# Mutating a minibinder against a transglycosylase SLT domain

The target, a transglycosylase SLT domain-containing protein from Enterobacteriaceae: MPAITPEIQTCVQAAAHRYNLPVKLILAVIKAEGGKNGLVKHNKNGSVDLGIMQINSIHLGTLKKFGISYNDILFRTCTNIEVGTWILRRQFSDVTDYRDSEQWWRAVGNYHSHTPRHNLAYQKKVWLHLSILQE

The starting design, an 84-residue minibinder: MKKFSAVFKLKGKGRKFRALVLVEAKDNYDLPLKVEKLIAKFSKKYQVVLVVARDESGNPVLTVEYEGEDQDDSAFPGVVVINQ

Structure prediction before any mutation:
Amino acid sequence: MPAITPEIQTCVQAAAHRYNLPVKLILAVIKAEGGKNGLVKHNKNGSVDLGIMQINSIHLGTLKKFGISYNDILFRTCTNIEVGTWILRRQFSDVTDYRDSEQWWRAVGNYHSHTPRHNLAYQKKVWLHLSILQE
Amino acid sequence: MKKFSAVFKLKGKGRKFRALVLVEAKDNYDLPLKVEKLIAKFSKKYQVVLVVARDESGNPVLTVEYEGEDQDDSAFPGVVVINQ
Repeated sequence: MPAITPEIQTCVQAAAHRYNLPVKLILAVIKAEGGKNGLVKHNKNGSVDLGIMQINSIHLGTLKKFGISYNDILFRTCTNIEVGTWILRRQFSDVTDYRDSEQWWRAVGNYHSHTPRHNLAYQKKVWLHLSILQE
Repeated sequence: MKKFSAVFKLKGKGRKFRALVLVEAKDNYDLPLKVEKLIAKFSKKYQVVLVVARDESGNPVLTVEYEGEDQDDSAFPGVVVINQ
């Protein structure tokens, strides 16, 4: 499993505060993705996932408008985590009851996929890592 | 210019092997462009399965993976050194 470095912890705490998400959820997503600075993973659909939070290239057009480049996402620890956490937060935009665990976890799974089977598999993966972090 | 050691895991036509390439690039930000050109070149004949580029200290600085591919070293026993 990838190590959570002090730099990553600092970036996660800042992003968690900015986007109002639990620190441990962001850490669990990082562990579930298994990403690192300098990682480019080619998906079968032709897109790529980049860096620590494995940010999908579909977002690069929008990020360019904010002055955030491909290389920023690939190599800059806090930039990657800030952007990944922003993307994760956006998955919660349609949640109407945060106490409804099914809505909440579907939002988490949407970070990876809106396809139900892939979404559910991702939920379980993140849940497993979250359980480990709470020990 | 900085020197990076890039190992390409390649397969095709019943062969699986590693190609070692010395890559010169201005910095870590320039490196992905240089590696992309090499991927395009190798892709004319082989499927690129994995690329790991390391700095002079041996630290990996760029990794390019492809979904669904076995990337273990034992699956790619041959090594070829490529001069540029």

The target site has two parts: a strand from L39 to N43, flanked by loop residues G38 and K44, and a helical patch of Y70, N71, L74 and F75. The binder's fourth strand runs alongside the target strand, with T63, E65 and the following loop residue E67 forming backbone hydrogen bonds to it. From the binder's first helix, Y29 and P32 meet the helical patch.

All structures and outcomes here come from computed predictions, with no affinity measured. Each mutant is made from and compared with the running best, initially the starting design.

## Mutant 1

What happens when the binder receives P32H and V52T?

Prediction: The pair is predicted to impair binding. Binder P32 rests against target F75. Histidine also reaches target Y70 and L74 and hydrogen-bonds to N71, but binder Y29 loses its backbone bond to N71, gaining a bond to target D72 instead. The larger ring may displace the helix, although V52T, away from the interface, could also contribute.

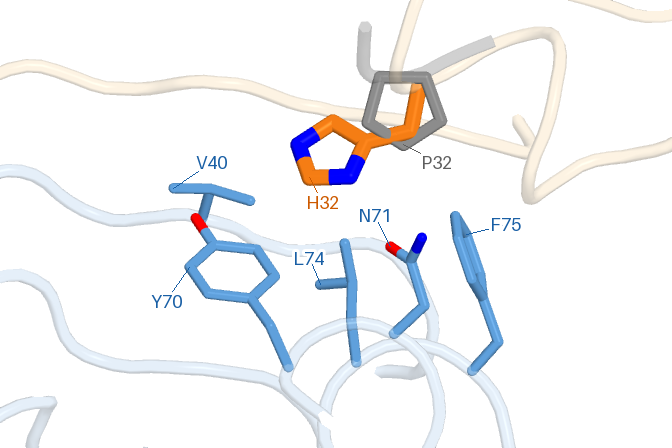
P32H near target Y70, N71, L74 and F75, with the old side chain gray, the new one orange and target residues blue. Here and below, any dashes link polar atoms that lie close in one sampled model; some don't hold up in repeat predictions, and the text doesn't count them.

## Mutant 2

How does the binder's fourth strand respond to T63L and E65Q?

Prediction: These mutations are predicted to impair binding. Both positions keep their backbone bonds and their contact with target L39, and Q65 still lies against target K41, so the contacts offer no explanation. Glutamine does remove a negative charge beside that lysine, and leucine favors strands less than threonine does.

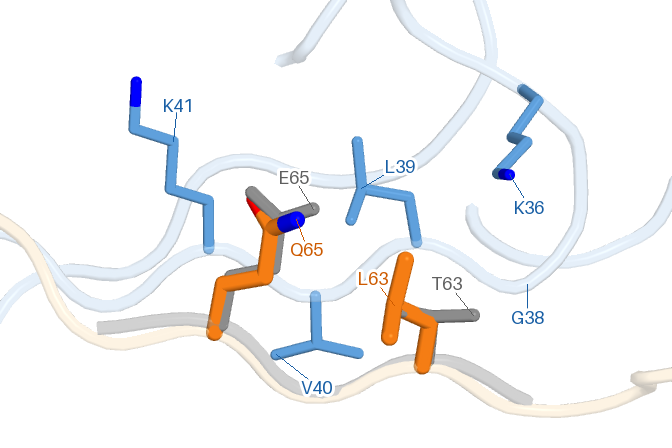
T63L and E65Q beside target G38, L39, V40 and K41.

## Mutant 3

What follows from combining L62A with E65F?

Prediction: The combination is predicted to impair binding severely. Binder L62 originally grazes target G38, V40 and L74, while E65 pairs with the target strand. The mutant cannot be placed reliably on the target, so its contacts are unknown. A cavity left by alanine, or a bulky ring replacing the charge near target K41, might be responsible.

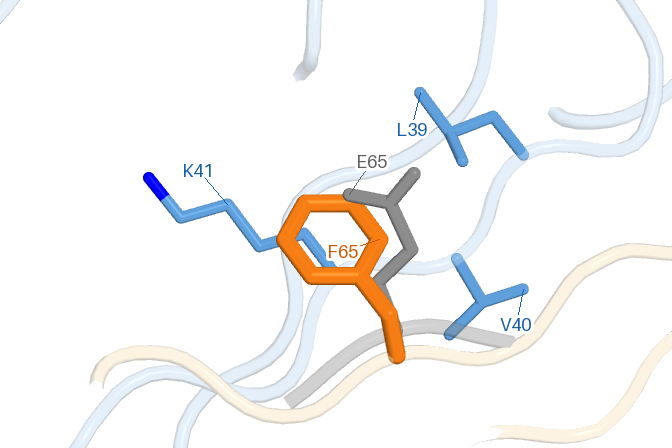
E65F with target L39, V40 and K41.

## Mutant 4

What is the effect of T63M with E67Y?

Prediction: Binding is predicted to stay about the same. Binder M63 keeps its backbone bonds and extends to target K36. Y67 still touches target K44 but gives up glutamate's hydrogen bonds to H42 and K44, while binder Y66 gains one to H42. Gains and losses may cancel, and the starting design remains the running best.

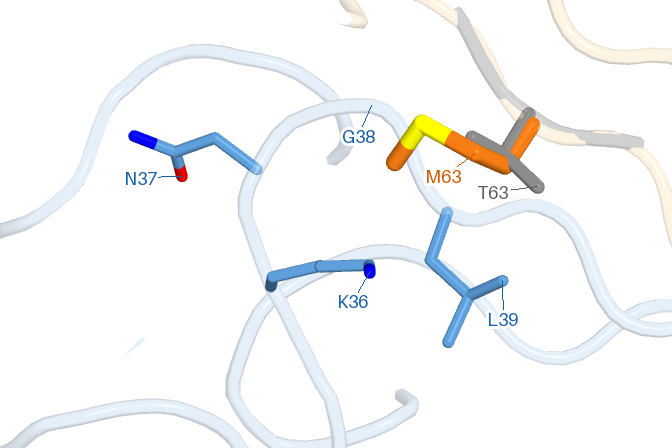
T63M beside target K36, N37, G38 and L39.

## Mutant 5

How does the binder fare with Y29M and Y66L?

Prediction: Replacing both tyrosines is predicted to impair binding greatly. Binder M29 still meets target N71 and F75, and L66 still meets target H42. Next door, however, binder E67 loses its hydrogen bonds to target H42 and K44 and its contact with N43. The ring at 66 may help hold this end of the strand in place, though the two mutations are not tested separately.

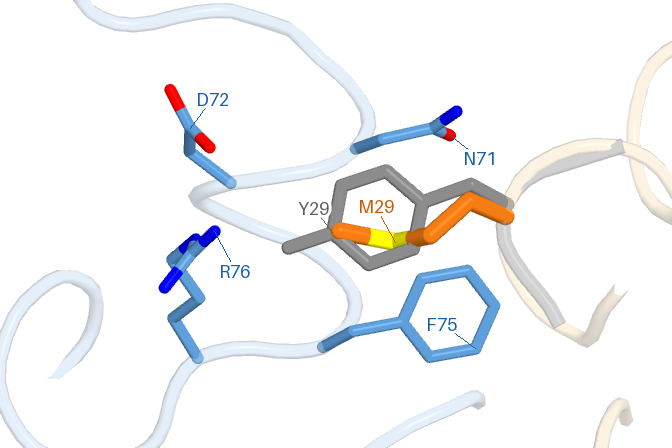
Y29M near target N71, D72, F75 and R76.

## Mutant 6

What do Y29F and E67D do together?

Prediction: This mutant is predicted to bind about as well as the running best, which it does not replace. Binder F29 keeps tyrosine's contacts with target N71 and F75 and adds R76. The shorter D67 retains backbone pairing with target H42 but loses N43 and K44. A gain at the helix could be masking a loss at the loop.

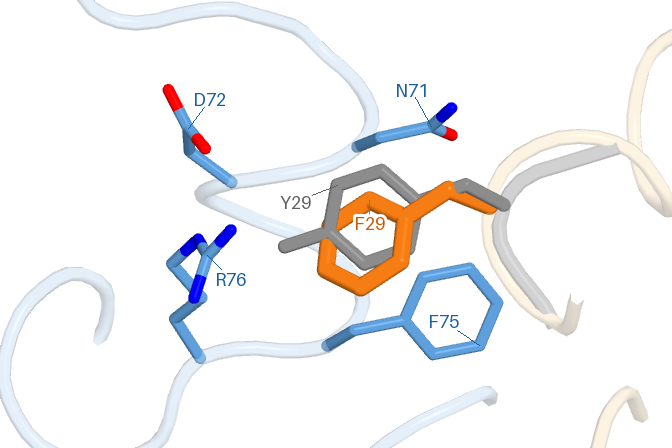
Y29F near target N71, D72, F75 and R76.

## Mutant 7

What comes of introducing V61H and V64T?

Prediction: These mutations are predicted to impair binding sharply. Binder position 61 still brushes target G38 and F75, and position 64 still sits against target V40, so the contact pattern does not account for the drop. Both changes make a valine position more polar, which may weaken the strand's hydrophobic packing or bury a hydroxyl without a partner.

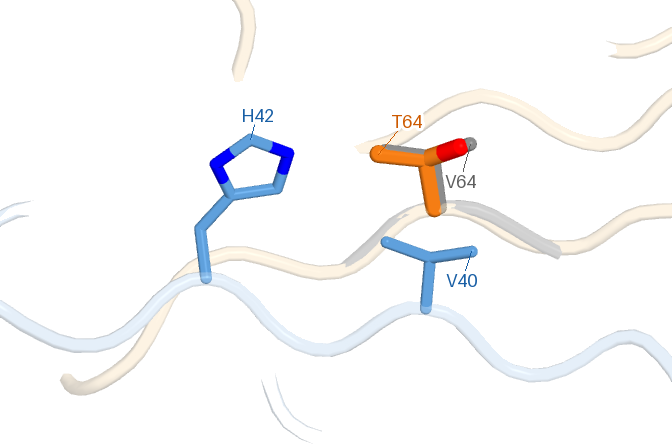
V64T beside target V40 and H42.

## Mutant 8

What results when N28T accompanies Y29F?

Prediction: The pair is predicted to improve binding. Binder N28 only skims target F75, whereas T28 settles against it. F29 again keeps the backbone bond to target N71 and adds contact with R76, this time with binder E67 intact. A ring without the hydroxyl may fit this patch better, but either mutation could supply the gain. Both carry forward into the new running best.

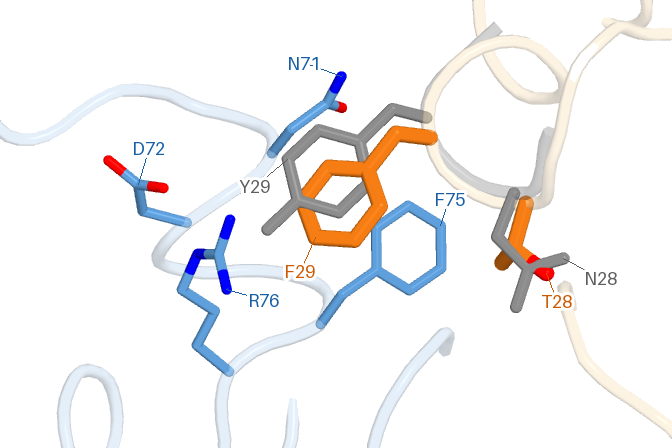
N28T and Y29F near target N71, D72, F75 and R76.

## Mutant 9

With T28 and F29 in place, what do P32H and Q84N do?

Prediction: They are predicted to impair binding substantially. Binder H32 again spreads across target Y70, L74 and F75 and hydrogen-bonds to N71, while binder F29 loses its backbone bond to N71. Terminal position 84 has no lasting target contact. The same exchange occurs in mutant 1, which casts suspicion on the histidine.

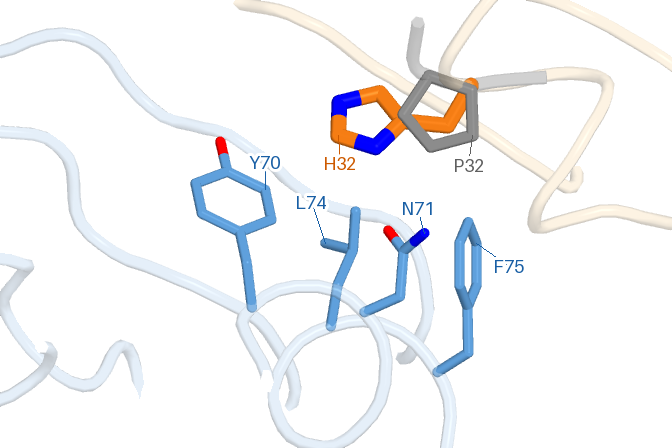
P32H near target Y70, N71, L74 and F75.

## Mutant 10

How does the binder's helix respond to F29W with P32H?

Prediction: This pairing is predicted to impair binding. Binder W29 touches target Y70 and N71, and H32 touches Y70 and L74, but both lose F75. Position 29 also loses R76 and its backbone bond to N71, and binder V64 leaves target V40. Two enlarged side chains seem to shift the binder on the site.

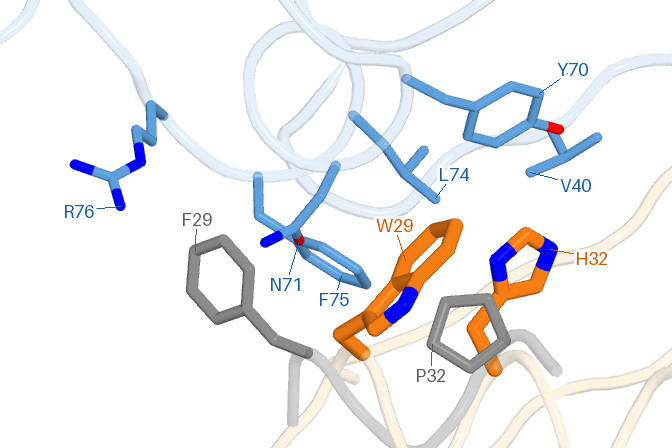
F29W and P32H near target Y70, N71, L74, F75 and R76.

## Mutant 11

What is the outcome of E65I and E67K?

Prediction: Replacing both glutamates is predicted to impair binding. Binder I65 preserves the old contacts. K67 keeps backbone pairing with target H42, touches K41 and hydrogen-bonds to N43, but loses K44. Removing two negative charges and adding a positive one plausibly suits this lysine-bearing stretch of the target poorly.

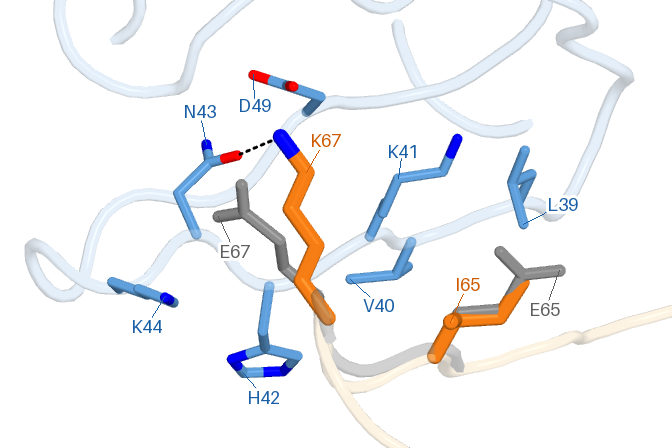
E65I and E67K along target L39 to K44.

## Mutant 12

What happens with L62W and E67D?

Prediction: The two are predicted to impair binding heavily. Binder L62 lightly touches target G38, V40, L74 and F75. Tryptophan presses on G38 and F75 but loses the others, and D67 keeps only its contact with target K44, without pairing to H42. Since E67D is tolerated in mutant 6, the bulky tryptophan is the likelier cause, though the backgrounds differ.

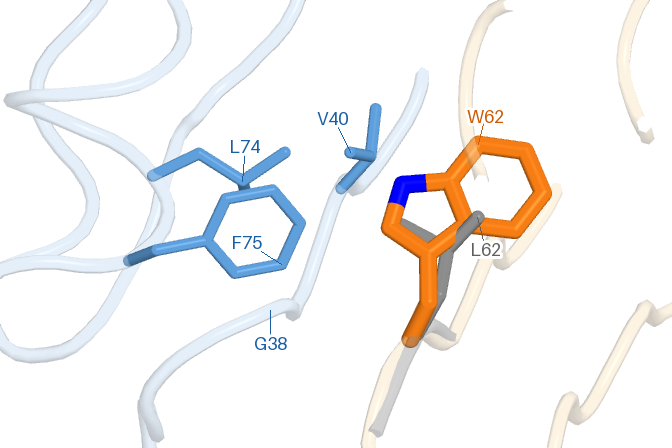
L62W near target G38, V40, L74 and F75.

## Mutant 13

How do S5K and T28N affect the design?

Prediction: Together they are predicted to improve binding. Binder position 5, in the first strand, has no persistent target contact as serine or lysine, and restoring N28 loosens contact with target F75. These contacts do not explain the gain, which might arise within the binder's own fold. T28 is evidently dispensable in this background. The running best now carries K5, N28 and F29.

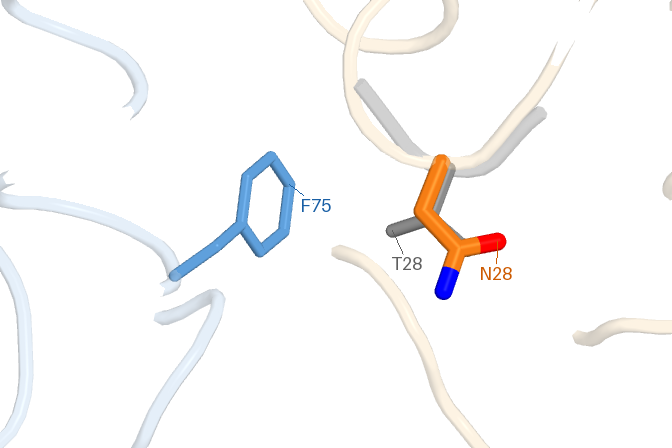
T28N beside target F75.

## Mutant 14

What difference do the binder mutations D72N and V79I make?

Prediction: Binding is predicted to be essentially unchanged. Binder position 72 lies in a loop and position 79 in the fifth strand, and neither holds a contact with the target before or after. Conservative changes away from the interface plausibly matter little, and neither is kept.

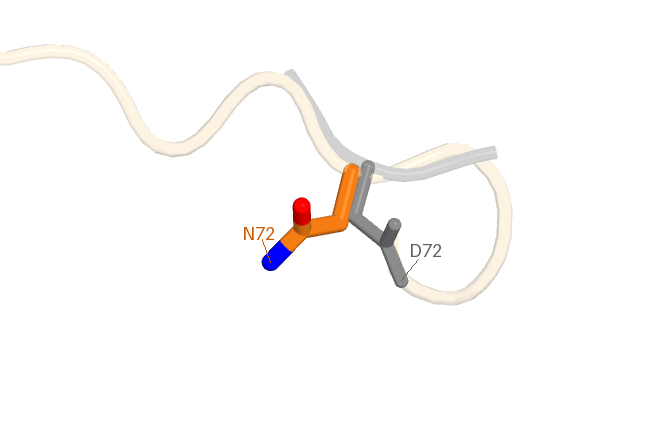
Binder D72N, with no target residue close enough to be drawn.

## Mutant 15

What does L62G do alongside Y66F?

Prediction: This mutant is predicted to impair binding markedly. Binder G62 grazes only target G38, losing V40 and L74, and binder F29 loses target R76. F66 stays against target H42, to which binder E36 gains a hydrogen bond. Glycine removes hydrophobic packing and favors strands poorly, so it may loosen the binding edge, though the missing hydroxyl at 66 could also matter.

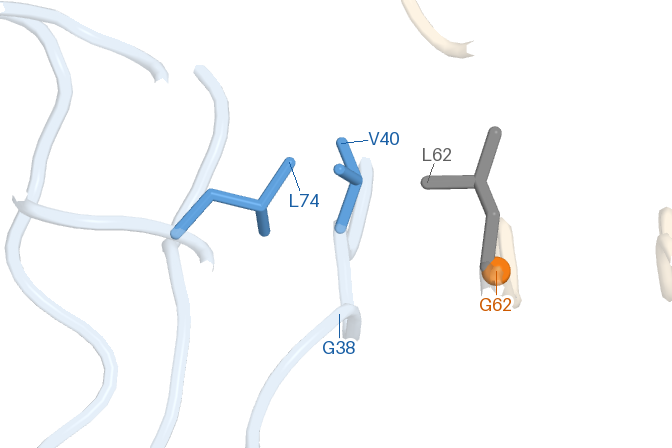
L62G near target G38, V40 and L74.

## Mutant 16

What is the result of F29L with T63I?

Prediction: The changes are predicted to impair binding. Binder L29 retains target N71 and F75 but, like methionine earlier, does not reach R76. I63 keeps its backbone bonds and adds target K36. Losing the flat ring at 29 may be the cost, although a contribution from isoleucine cannot be excluded.

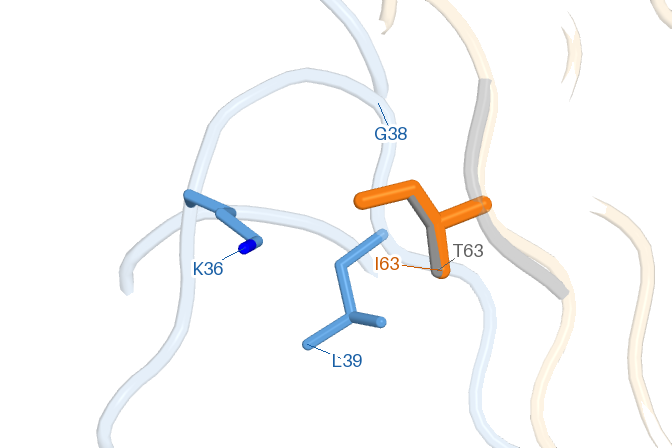
T63I beside target K36, G38 and L39.

## Mutant 17

How does the end of the binder's fourth strand respond to Y66K and E67N?

Prediction: These mutations are predicted to impair binding. Binder K66 only brushes target H42, and N67 skims H42 and N43 without glutamate's hydrogen bonds. New contacts from binder E36 and V64 to target H42, and from binder P32 to target L74, apparently do not compensate. Added positive charge near the target's lysines may also hurt.

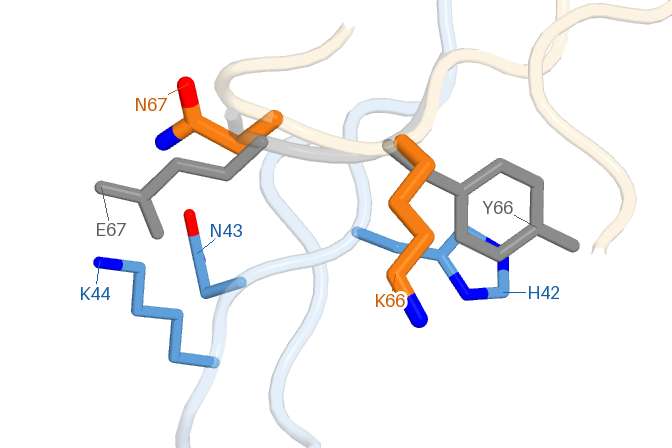
Y66K and E67N beside target H42, N43 and K44.

## Mutant 18

What follows when F29W is paired with V61N?

Prediction: The pair is predicted to impair binding strongly. Binder W29 keeps target N71 and R76 but, as in mutant 10, loses F75, suggesting that tryptophan fits this patch poorly. N61 still grazes target G38 and F75 but leaves N37. As in mutant 7, a polar replacement for V61 may also unsettle the strand.

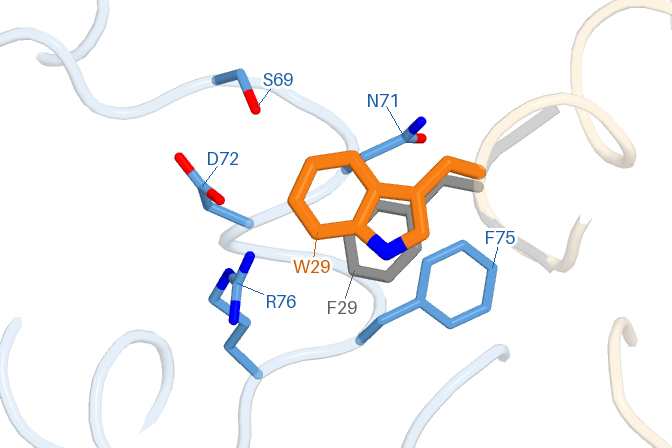
F29W near target N71, D72, F75 and R76.

## Mutant 19

What do P32M and Y66N do to the interface?

Prediction: They are predicted to impair binding by a wide margin. Binder M32 trades target F75 for Y70 and L74. Binder F29 also moves toward Y70, losing F75, R76 and its backbone bond to N71, while N66 makes only slight contact with target H42. Both ends of the interface seem disturbed, despite binder N28 closing on target F75 and binder E36 bonding to target H42.

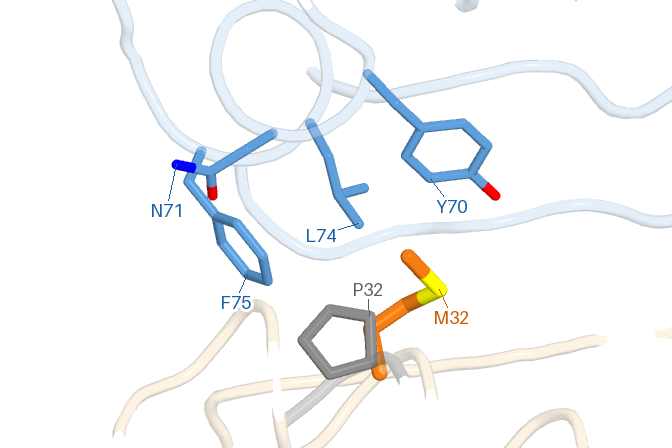
P32M near target Y70, N71, L74 and F75.

## The final design

Mutant 13 is the best overall. It differs from the start only by S5K and Y29F and is predicted to bind far better, with a confidently modelled interface.

Its sequence: MKKFKAVFKLKGKGRKFRALVLVEAKDNFDLPLKVEKLIAKFSKKYQVVLVVARDESGNPVLTVEYEGEDQDDSAFPGVVVINQ

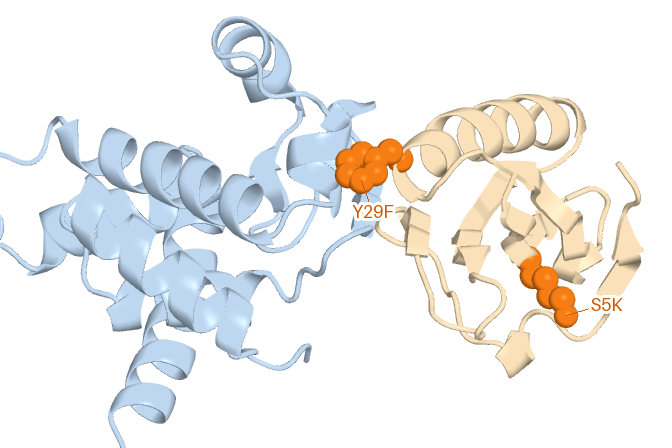
The final complex, with the target pale blue, the binder pale orange and side chains that differ from the start as orange spheres.

## What this target wants

Because mutations come in pairs, these preferences are inferences from recurring patterns.

Along the target strand, the predictions favor backbone pairing through binder T63, E65 and E67. Glutamates suit the neighborhood of target K41 and K44, and tyrosine at binder 66 suits target H42. Positions 63 and 67 allow some variation, but every mutant that changes 65 or 66 is predicted to bind less well. The predictions also favor keeping binder V61, L62 and V64 hydrophobic and medium-sized, even though 61 and 62 touch the target only lightly.

At the helical patch, they favor phenylalanine at binder 29, lying against target N71, F75 and R76 with its backbone bond to N71 intact, and a compact proline at binder 32 against target F75. Lysine at binder 5 belongs to the favored design without contacting the target.

The predictions argue against larger side chains at binder 32, tryptophan or aliphatic residues at 29, polar residues at 61 and 64, drastic size changes at 62, and lysine at 66 or 67. They give little reward to new contacts gained at the expense of the backbone hydrogen bonds that position the binder.